# Fitting a nanobody to the helices of rubrerythrin

How does a binder cover a greasy patch while satisfying the charges around it? That is the problem posed by this largely helical site on rubrerythrin from Brevibacillus. The target's Val63, Leu64, Ile67 and Trp151 offer nonpolar surface, while Glu71, Lys74, Arg140, Glu143, Asp144 and Arg147 are costly to strip of water unless they find polar partners.

Target sequence: MYGYPVNYVHWPLPVQDGGRRRAVDTTDRSLAAEILQAVHREERAGNFYTRLAELAPTENVKVLITIIKDERLKHLQNFSQLYSRLTGREPQLLREPVPAPESFQRGVELAIRDELEAVDSYRDIVERATDPRIRRAFQRAAEDEQRHSTWYANILLSQGSS

Starting nanobody, 113 residues: DVQLVESGGGLVQPGGSLRLSCAASESGIRDSPMAWYRQGPGEQRELVAVIGSRGIAAYADSVKGRFTISRDNAKNMVYLLMSNLRPEDTAVYYCNRNVNDPWGQGTQVTVSS

The predicted pose of the binder on its target:
């Protein structure tokens, strides 16, 4: 009878108490696809805001859009690190060309929609995640996106309907 | 938990200047854009100025060229230097970091005609 050292044989095979594994670790790995979608959303937003800033009617509005873009790129970096932690792989960025909007006003309207959709999506991730690093990153991002939507709304109102 | 305390308001004549200060309770503001808002009598709160974490700034059209937002991250402070003040600048001024941070009491600026 060949025997393994007791320490090796006993610890590689987890003991099932009551026949259940903890769903927490499995749940967070199941979020990897949604975190990757968040990475792609932030990538597209950053590229779109670069185009939007080029259309800004004043340098002051361009600077405000640039402040917002910097925040989206920070989220991109943070979500990429979370994805890599869960999967062991770097997220593959889409690197897709982003068309300019029909007008600056239309571009701001699209930005407001994307920011609010991001708020909802990221809050859903917070509700389902158990890892506090994931929860904090997406909670902070949702707060940032909500603030961005109000700043874009200010830009739209200052442009008026004239 | 970040608490923000505004100060530096007061009564000034048209054309005068004031410097508003926003003190943060901790260093948590350093990586975030910061903003000043104001609310006049019977009006909604409106955005006045934003400063990014890297120090670039944007302003409402009504105050551009007269107001300057700045930050001192070592002291956890944000400032609003207001010059050439007008009666329509009369408002309570607030600083803010995030939507979930509590609003402070604000600081009253009154520009007497």
């Amino acid at each position: 009878m060949y025997g393994y050292p007791v320490n090796y044989v006993h610890w590689p095979l987890p003991v099932q108490d009551g026949g259940r594994r903890r769903a927490v670790d499995t749940t967070d790995r199941s979020l990897a696809a949604e975190i990757l979608q968040a990475v792609h959303r932030e990538e597209r937003a950053g590229n779109f805001y670069t185009r939007l800033a080029e259309l800004a009617p004043t340098e002051n509005v361009k600077v405000l859009i640039t402040i917002i873009k910097d925040e989206r790129l920070k989220h991109l970096q943070n979500f990429s690190q979370l994805y890599s932690r869960l999967t062991g792989r770097e997220p593959q960025l889409l690197r897709e060309p982003v068309p300019a909007p029909e007008s600056f006003q239309r571009g701001v309207e699209l930005a407001i929609r994307d920011e609010l959709e991001a708020v909802d999506s990221y809050r859903d991730i917070v509700e389902r995640a158990t890892d506090p690093r994931i929860r904090r990153a997406f909670q902070r991002a949702a707060e940032d996106e909500q603030r961005h939507s109000t700043w874009y709304a200010n830009i739209l109102l200052s442009q008026g309907s004239s | 938990d970040v608490q923000l305390v505004e100060s530096g308001g007061g009564l000034v004549q048209p054309g005068g200047s004031l410097r508003l200060s926003c003190a943060a309770s901790e260093s948590g503001i350093r990586d975030s854009p910061m903003a000043w808002y104001r609310q006049g009598p019977g009006e909604q709160r409106e955005l006045v100025a934003v400063i990014g974490s890297r120090g670039i700034a944007a302003y409402a059209d009504s105050v551009k060229g007269r107001f300057t937002i700045s930050r001192d991250n070592a002291k956890n402070m944000v400032y609003l230097l207001m010059s050439n003040l007008r009666p329509e600048d009369t408002a309570v001024y607030y600083c803010n970091r995030n939507v979930n941070d509590p609003w402070g009491q604000g600081t009253q600026v009154t520009v007497s005609s």

Every structure and binding outcome here is computed, and none has been measured. Residues are numbered sequentially along each chain, without an antibody numbering scheme. Each candidate is made from the current lead, the best design so far, and all swaps are in the binder.

## S53D

Ser53, in CDR2, only grazes the target's Lys74. Of the two, the starting design and the S53D candidate, the better predicted binder is the candidate, which becomes the current lead. Asp53 forms a salt bridge with Lys74, so the gain probably comes from giving that positive charge a negative partner.

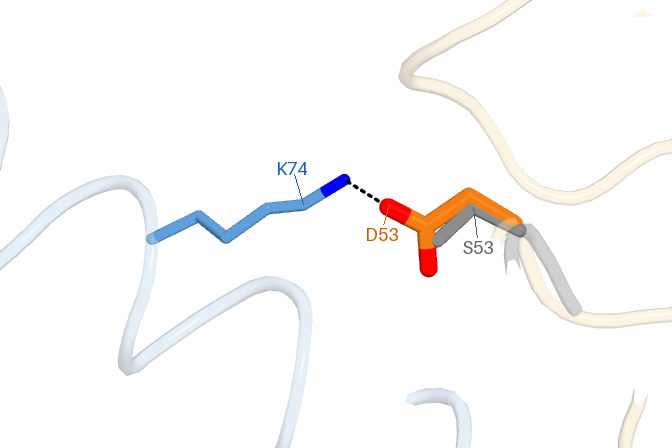
S53D beside the target's Lys74, with the old side chain gray, the new one orange and target residues blue. These views use one predicted model apiece and draw its polar contacts as dashes; the text counts only contacts that most of the models share.

## I56F

Ile56, also in CDR2, rests against the target's Val63, Thr66 and Ile67. Against the current lead, I56F likely loses on predicted binding by a wide margin, and is dropped. The candidate finds no reliable docking arrangement. Phenylalanine is hydrophobic too, but its broad, rigid ring may not fit against this helix.

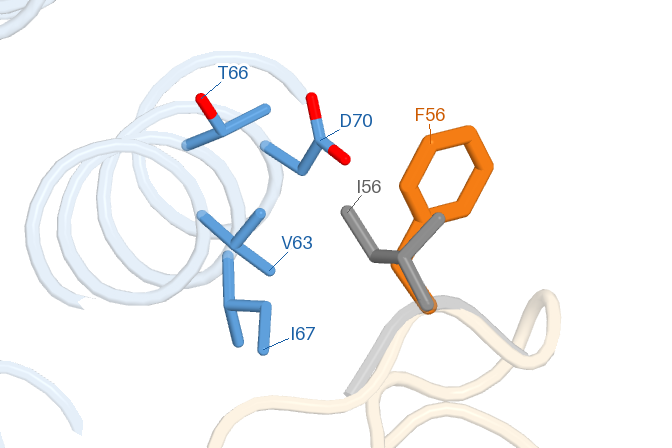
I56F overlaid on the earlier pose, with the target's Val63, Thr66, Ile67 and Asp70.

## I51Y/A57I

In CDR2, Ile51 brushes the target's Ile67, and Ala57 lies lightly against its Asn60 and Val63. I51Y/A57I appears severely detrimental to predicted binding, so the lead stands. The complex cannot be placed with confidence. Both swaps add bulk and could distort the loop, but neither can be blamed individually.

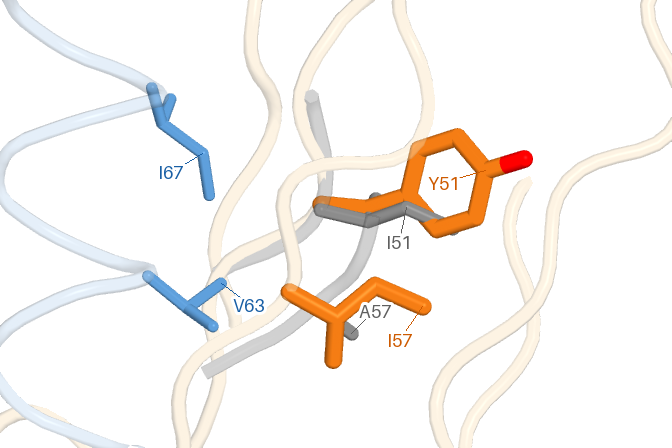
I51Y/A57I overlaid on the earlier pose, with the target's Val63 and Ile67.

## S32H

Ser32, in CDR1, hydrogen-bonds to the target's Arg147. If S32H is applied, binding is predicted to go up, and the swap is carried forward. His32 lies against the target's Arg140, which also gains a hydrogen bond to the backbone of binder Asp31. Meanwhile, binder Arg97 no longer sits near Arg140. Better packing and relief of that like-charge repulsion may both contribute.

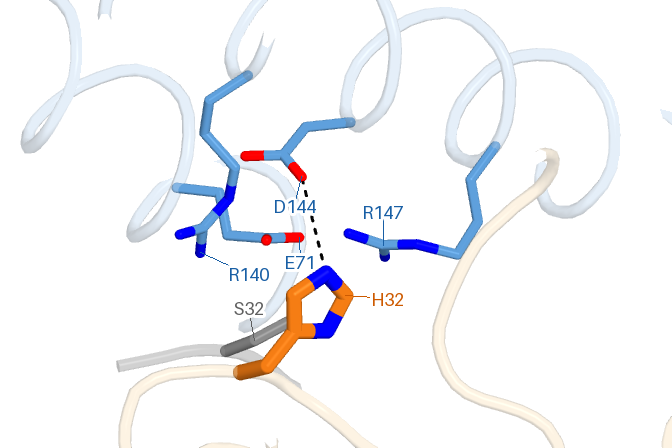
S32H with the target's Glu71, Arg140, Asp144 and Arg147.

## R54S/I56L

CDR2's Arg54 began in a salt bridge with the target's Asp70 but has no persistent partner in the current lead. Ile56 still meets the target's Val63, Thr66 and Ile67. The predicted outcome of R54S/I56L is an improvement, and both swaps are kept.

Ser54 just reaches Asp70, Leu56 sits on Thr66 and Ile67, and binder Ala58 loses contact with Val63. These contacts do not explain the gain, and we cannot divide the credit between the swaps.

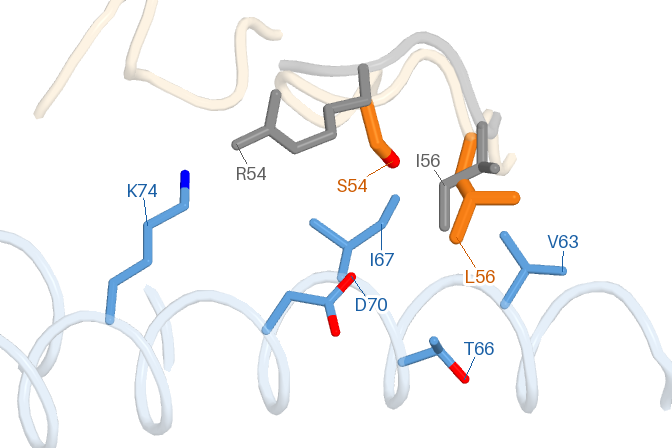
R54S/I56L with the target's Val63, Thr66, Ile67, Asp70 and Lys74.

## V99T

Val99, in CDR3, nestles against the target's Glu143, Gln146 and Arg147. The binder bearing V99T is expected to engage the target less tightly than the current lead, and is set aside.

Thr99 only skims Arg147 and Thr150. Hydrogen bonds from binder Asn98 to target Asp144 and from binder Asn100 to target Glu143 also vanish. Threonine resembles valine in shape, so polarity is the likely cause: even charged residues have hydrocarbon stems, which suit a methyl better than a hydroxyl.

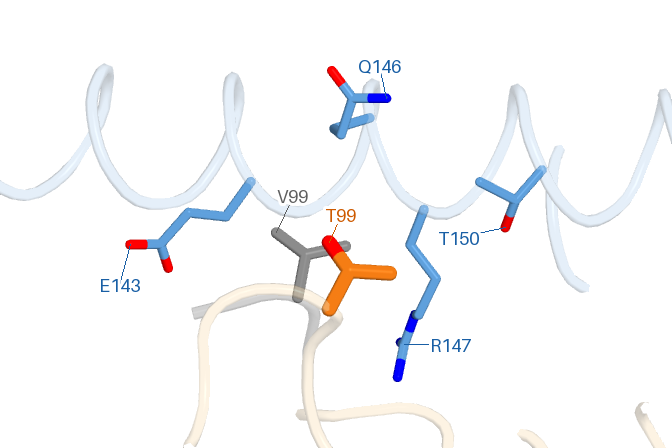
V99T with the target's Glu143, Gln146, Arg147 and Thr150.

## D31H

Asp31, in CDR1, hydrogen-bonds through its backbone to the target's Arg140. Between D31H and the current lead, the prediction favors the lead, which stays. His31 lacks that bond and makes only glancing contact with the target's Glu71 and Lys74. Since histidine has the same backbone atoms, the side chain presumably matters indirectly, perhaps because a negative charge helps position the loop near Arg140 and Lys74.

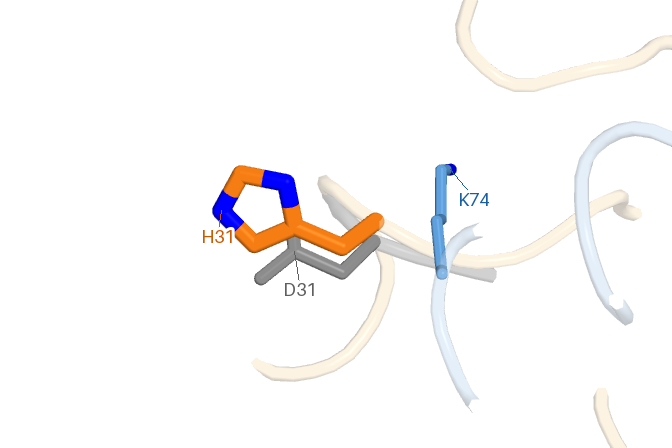
D31H beside the target's Lys74.

## L56M/N96P

Leu56 in CDR2 contacts the target's Thr66 and Ile67, while Asn96 in CDR3 grazes its Arg147. Against the current lead, L56M/N96P likely ties on modelled binding, and is not adopted.

Met56 keeps leucine's partners, and Pro96 has no lasting contact. CDR1 rearranges its hydrogen bonds: the Asp31 backbone moves from the target's Arg140 to Lys74, His32 moves from Arg140 to Asp144 and Arg147, and the Pro33 backbone releases Arg147. These exchanges may roughly cancel.

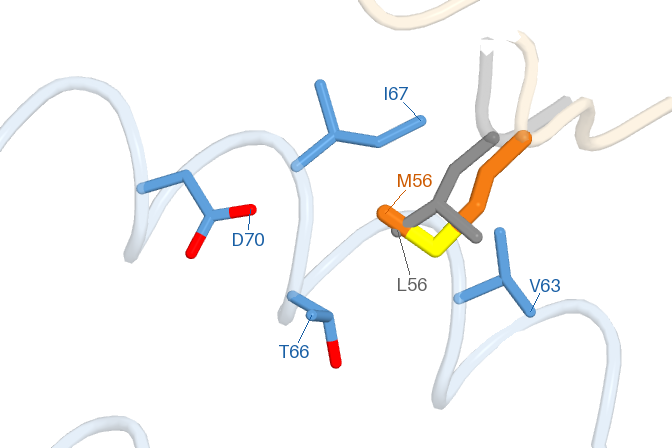
L56M with the target's Val63, Thr66, Ile67 and Asp70.

## G52L/A57Q

Gly52 and Ala57, both in CDR2, lightly touch the target's Ile67, and Ala57 also skims its Asn60 and Val63. G52L/A57Q appears highly damaging to predicted binding and is discarded. No dependable binding geometry emerges. Light contact need not mean spare room, and these small residues may let the loop approach the helix. Position 57 has again grown alongside another swap, so its own tolerance remains unknown.

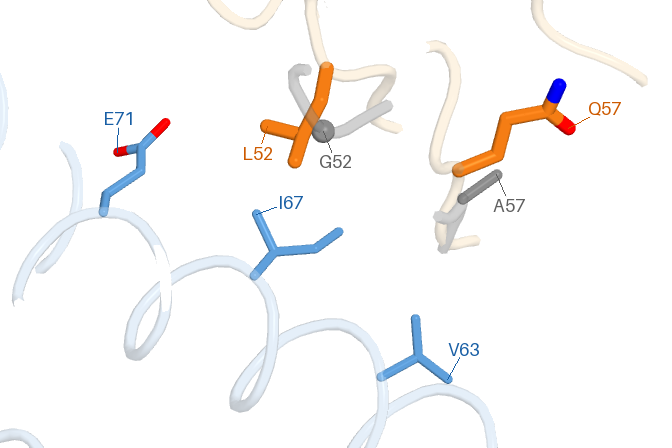
G52L/A57Q with the target's Val63, Ile67 and Glu71.

## P33A

Pro33, in CDR1, sits against the target's Ile67, Glu71 and Trp151, with a backbone hydrogen bond to Arg147. If P33A is applied, predicted binding stays about flat, so the lead keeps proline.

Ala33 gives up Ile67 but keeps the other contacts, and its backbone, now carrying an NH, also bonds to Glu71. Binder Asp31 gains a salt bridge with Lys74, and binder Asn96 hydrogen-bonds to Arg147. The added polar contacts may merely offset lost packing and rigidity.

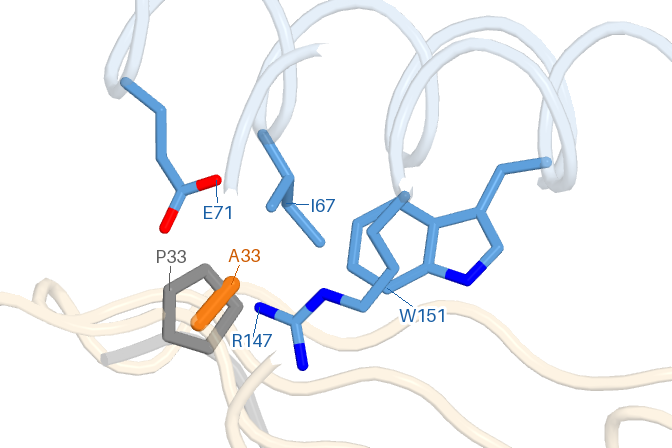
P33A with the target's Ile67, Glu71, Arg147 and Trp151.

## V50Y/Y59Q

In CDR2, Val50 covers the target's Leu64, Ile67 and Trp151, and the Tyr59 backbone hydrogen-bonds to its Asn60. The computed outcome of V50Y/Y59Q is a gain in binding, making this the current lead.

Tyr50 spans Val63, Leu64 and Trp151 and hydrogen-bonds to the backbone of Asn60, while Gln59 preserves the backbone bond at its position. Elsewhere, binder Ala35 meets Trp151, the Leu47 backbone bonds to the target's Asn154, and Pro33 trades its Arg147 hydrogen bond for packing. Binder Leu56 and Ala58 release Ile67 and Leu64, respectively. A ring with a polar tip plausibly suits this patch, though the gain belongs to the pair.

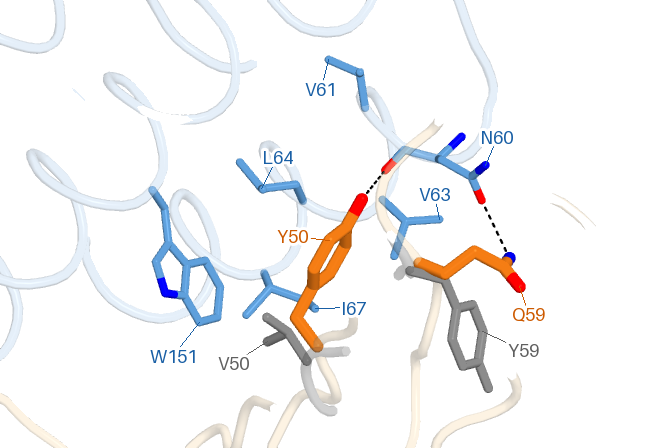
V50Y/Y59Q with the target's Asn60, Val61, Val63, Leu64, Ile67 and Trp151.

## Q59Y

Gln59 bonds through its backbone to the target's Asn60, and this swap restores the original tyrosine. The binder bearing Q59Y is predicted to engage the target far less tightly than the lead, so glutamine stays. Its placement on the target becomes uncertain. Tyr59 was tolerated alongside Val50, which suggests that the two positions are coupled, perhaps because tyrosines at both crowd the region near Asn60.

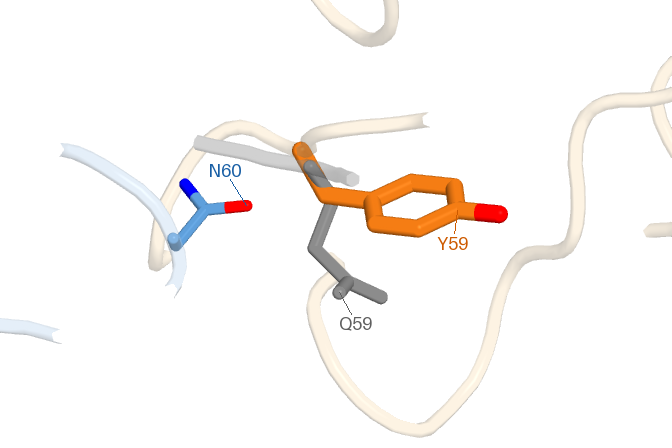
Q59Y beside the target's Asn60.

## H32Q/V99F

His32 in CDR1 both leans on and hydrogen-bonds to the target's Arg140, and Val99 in CDR3 meets its Glu143, Gln146 and Arg147. Of the two designs, the current lead is by far the better predicted binder and is retained. The candidate has no trustworthy bound arrangement. Losing the histidine ring, overfilling valine's space, or both could be responsible.

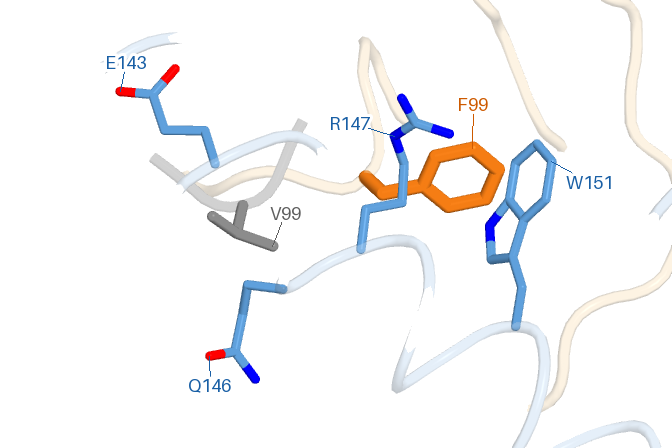
V99F overlaid on the earlier pose, with the target's Glu143, Gln146, Arg147 and Trp151.

## P33R/Y50H

Pro33 in CDR1 now contacts the target's Ile67, Glu71 and Arg147. Tyr50 in CDR2 covers its Val63, Leu64 and Trp151 and bonds to the Asn60 backbone. Against the lead, P33R/Y50H likely loses heavily on predicted binding, and is rejected. No convincing complex forms in the model. Arginine may crowd position 33 and repel Arg147, but the accompanying swap prevents a firm attribution.

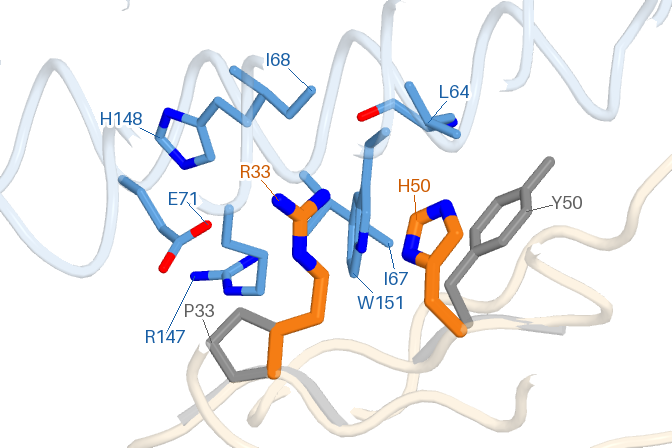
P33R/Y50H overlaid on the earlier pose, with the target's Leu64, Ile67, Ile68, Glu71, Arg147, His148 and Trp151.

## Y50H

Here Tyr50, with the same nonpolar contacts and hydrogen bond, is replaced alone. Y50H appears strongly detrimental to predicted binding, and tyrosine stays.

His50 still touches the target's Val63, Leu64 and Trp151 but misses the Asn60 backbone. Binder Ala35 loses Trp151, while Leu56 regains Ile67. The shorter, more polar side chain probably cannot both cover the patch and reach the hydrogen bond. This swap alone could account for much of the preceding loss.

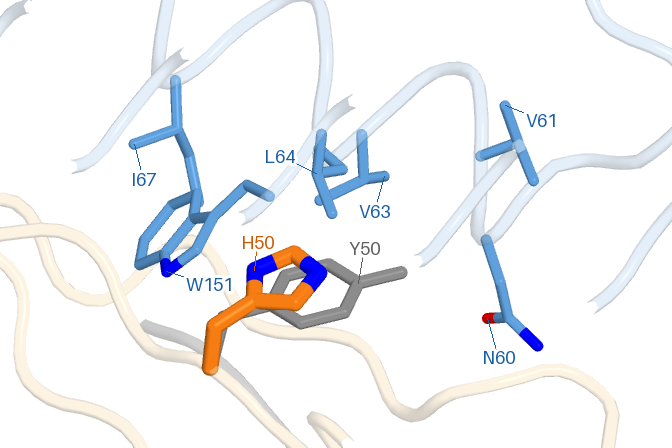
Y50H with the target's Asn60, Val61, Val63, Leu64, Ile67 and Trp151.

## The resulting design

The best design overall is the V50Y/Y59Q candidate, carrying S32H/V50Y/S53D/R54S/I56L/Y59Q relative to the start. It is predicted to bind far better than the starting nanobody, with a confidently modelled interface.

Final sequence: DVQLVESGGGLVQPGGSLRLSCAASESGIRDHPMAWYRQGPGEQRELVAYIGDSGLAAQADSVKGRFTISRDNAKNMVYLLMSNLRPEDTAVYYCNRNVNDPWGQGTQVTVSS

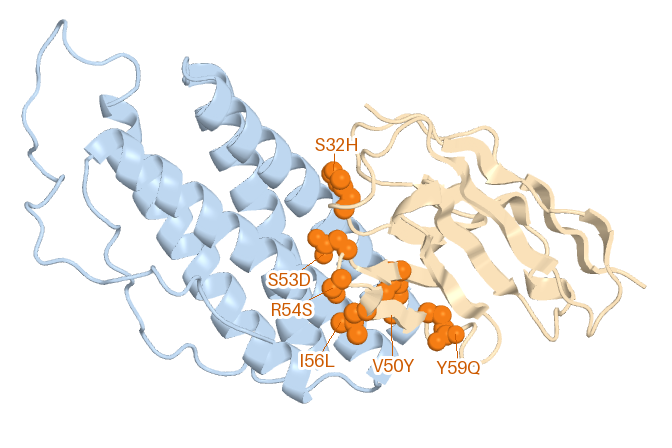
The final complex, with the target pale blue, the binder pale orange and the changed side chains as orange spheres.

## What this target wants

On the nonpolar patch, the predictions favor binder Tyr50, paired with Gln59, covering the target's Val63, Leu64 and Trp151 while bonding to the Asn60 backbone. Binder Ala35, Tyr37 and Leu47 also engage Trp151. Position 56 suits an aliphatic chain such as leucine, and position 33 a compact proline or alanine.

Among the charges, they favor binder Asp53 opposite the target's Lys74, with Asp31 and His32 at Arg140. Nonpolar Val99 lies against the target's Glu143, Gln146 and Arg147, flanked by hydrogen bonds from binder Asn98 and Asn100.

The predictions disfavor histidine at binder positions 31 and 50, phenylalanine at 56, threonine at 99, and tyrosine at 59 once Tyr50 is present. Added bulk at 33, 51, 52, 57 and 99 also looks risky, although that evidence comes only from paired swaps.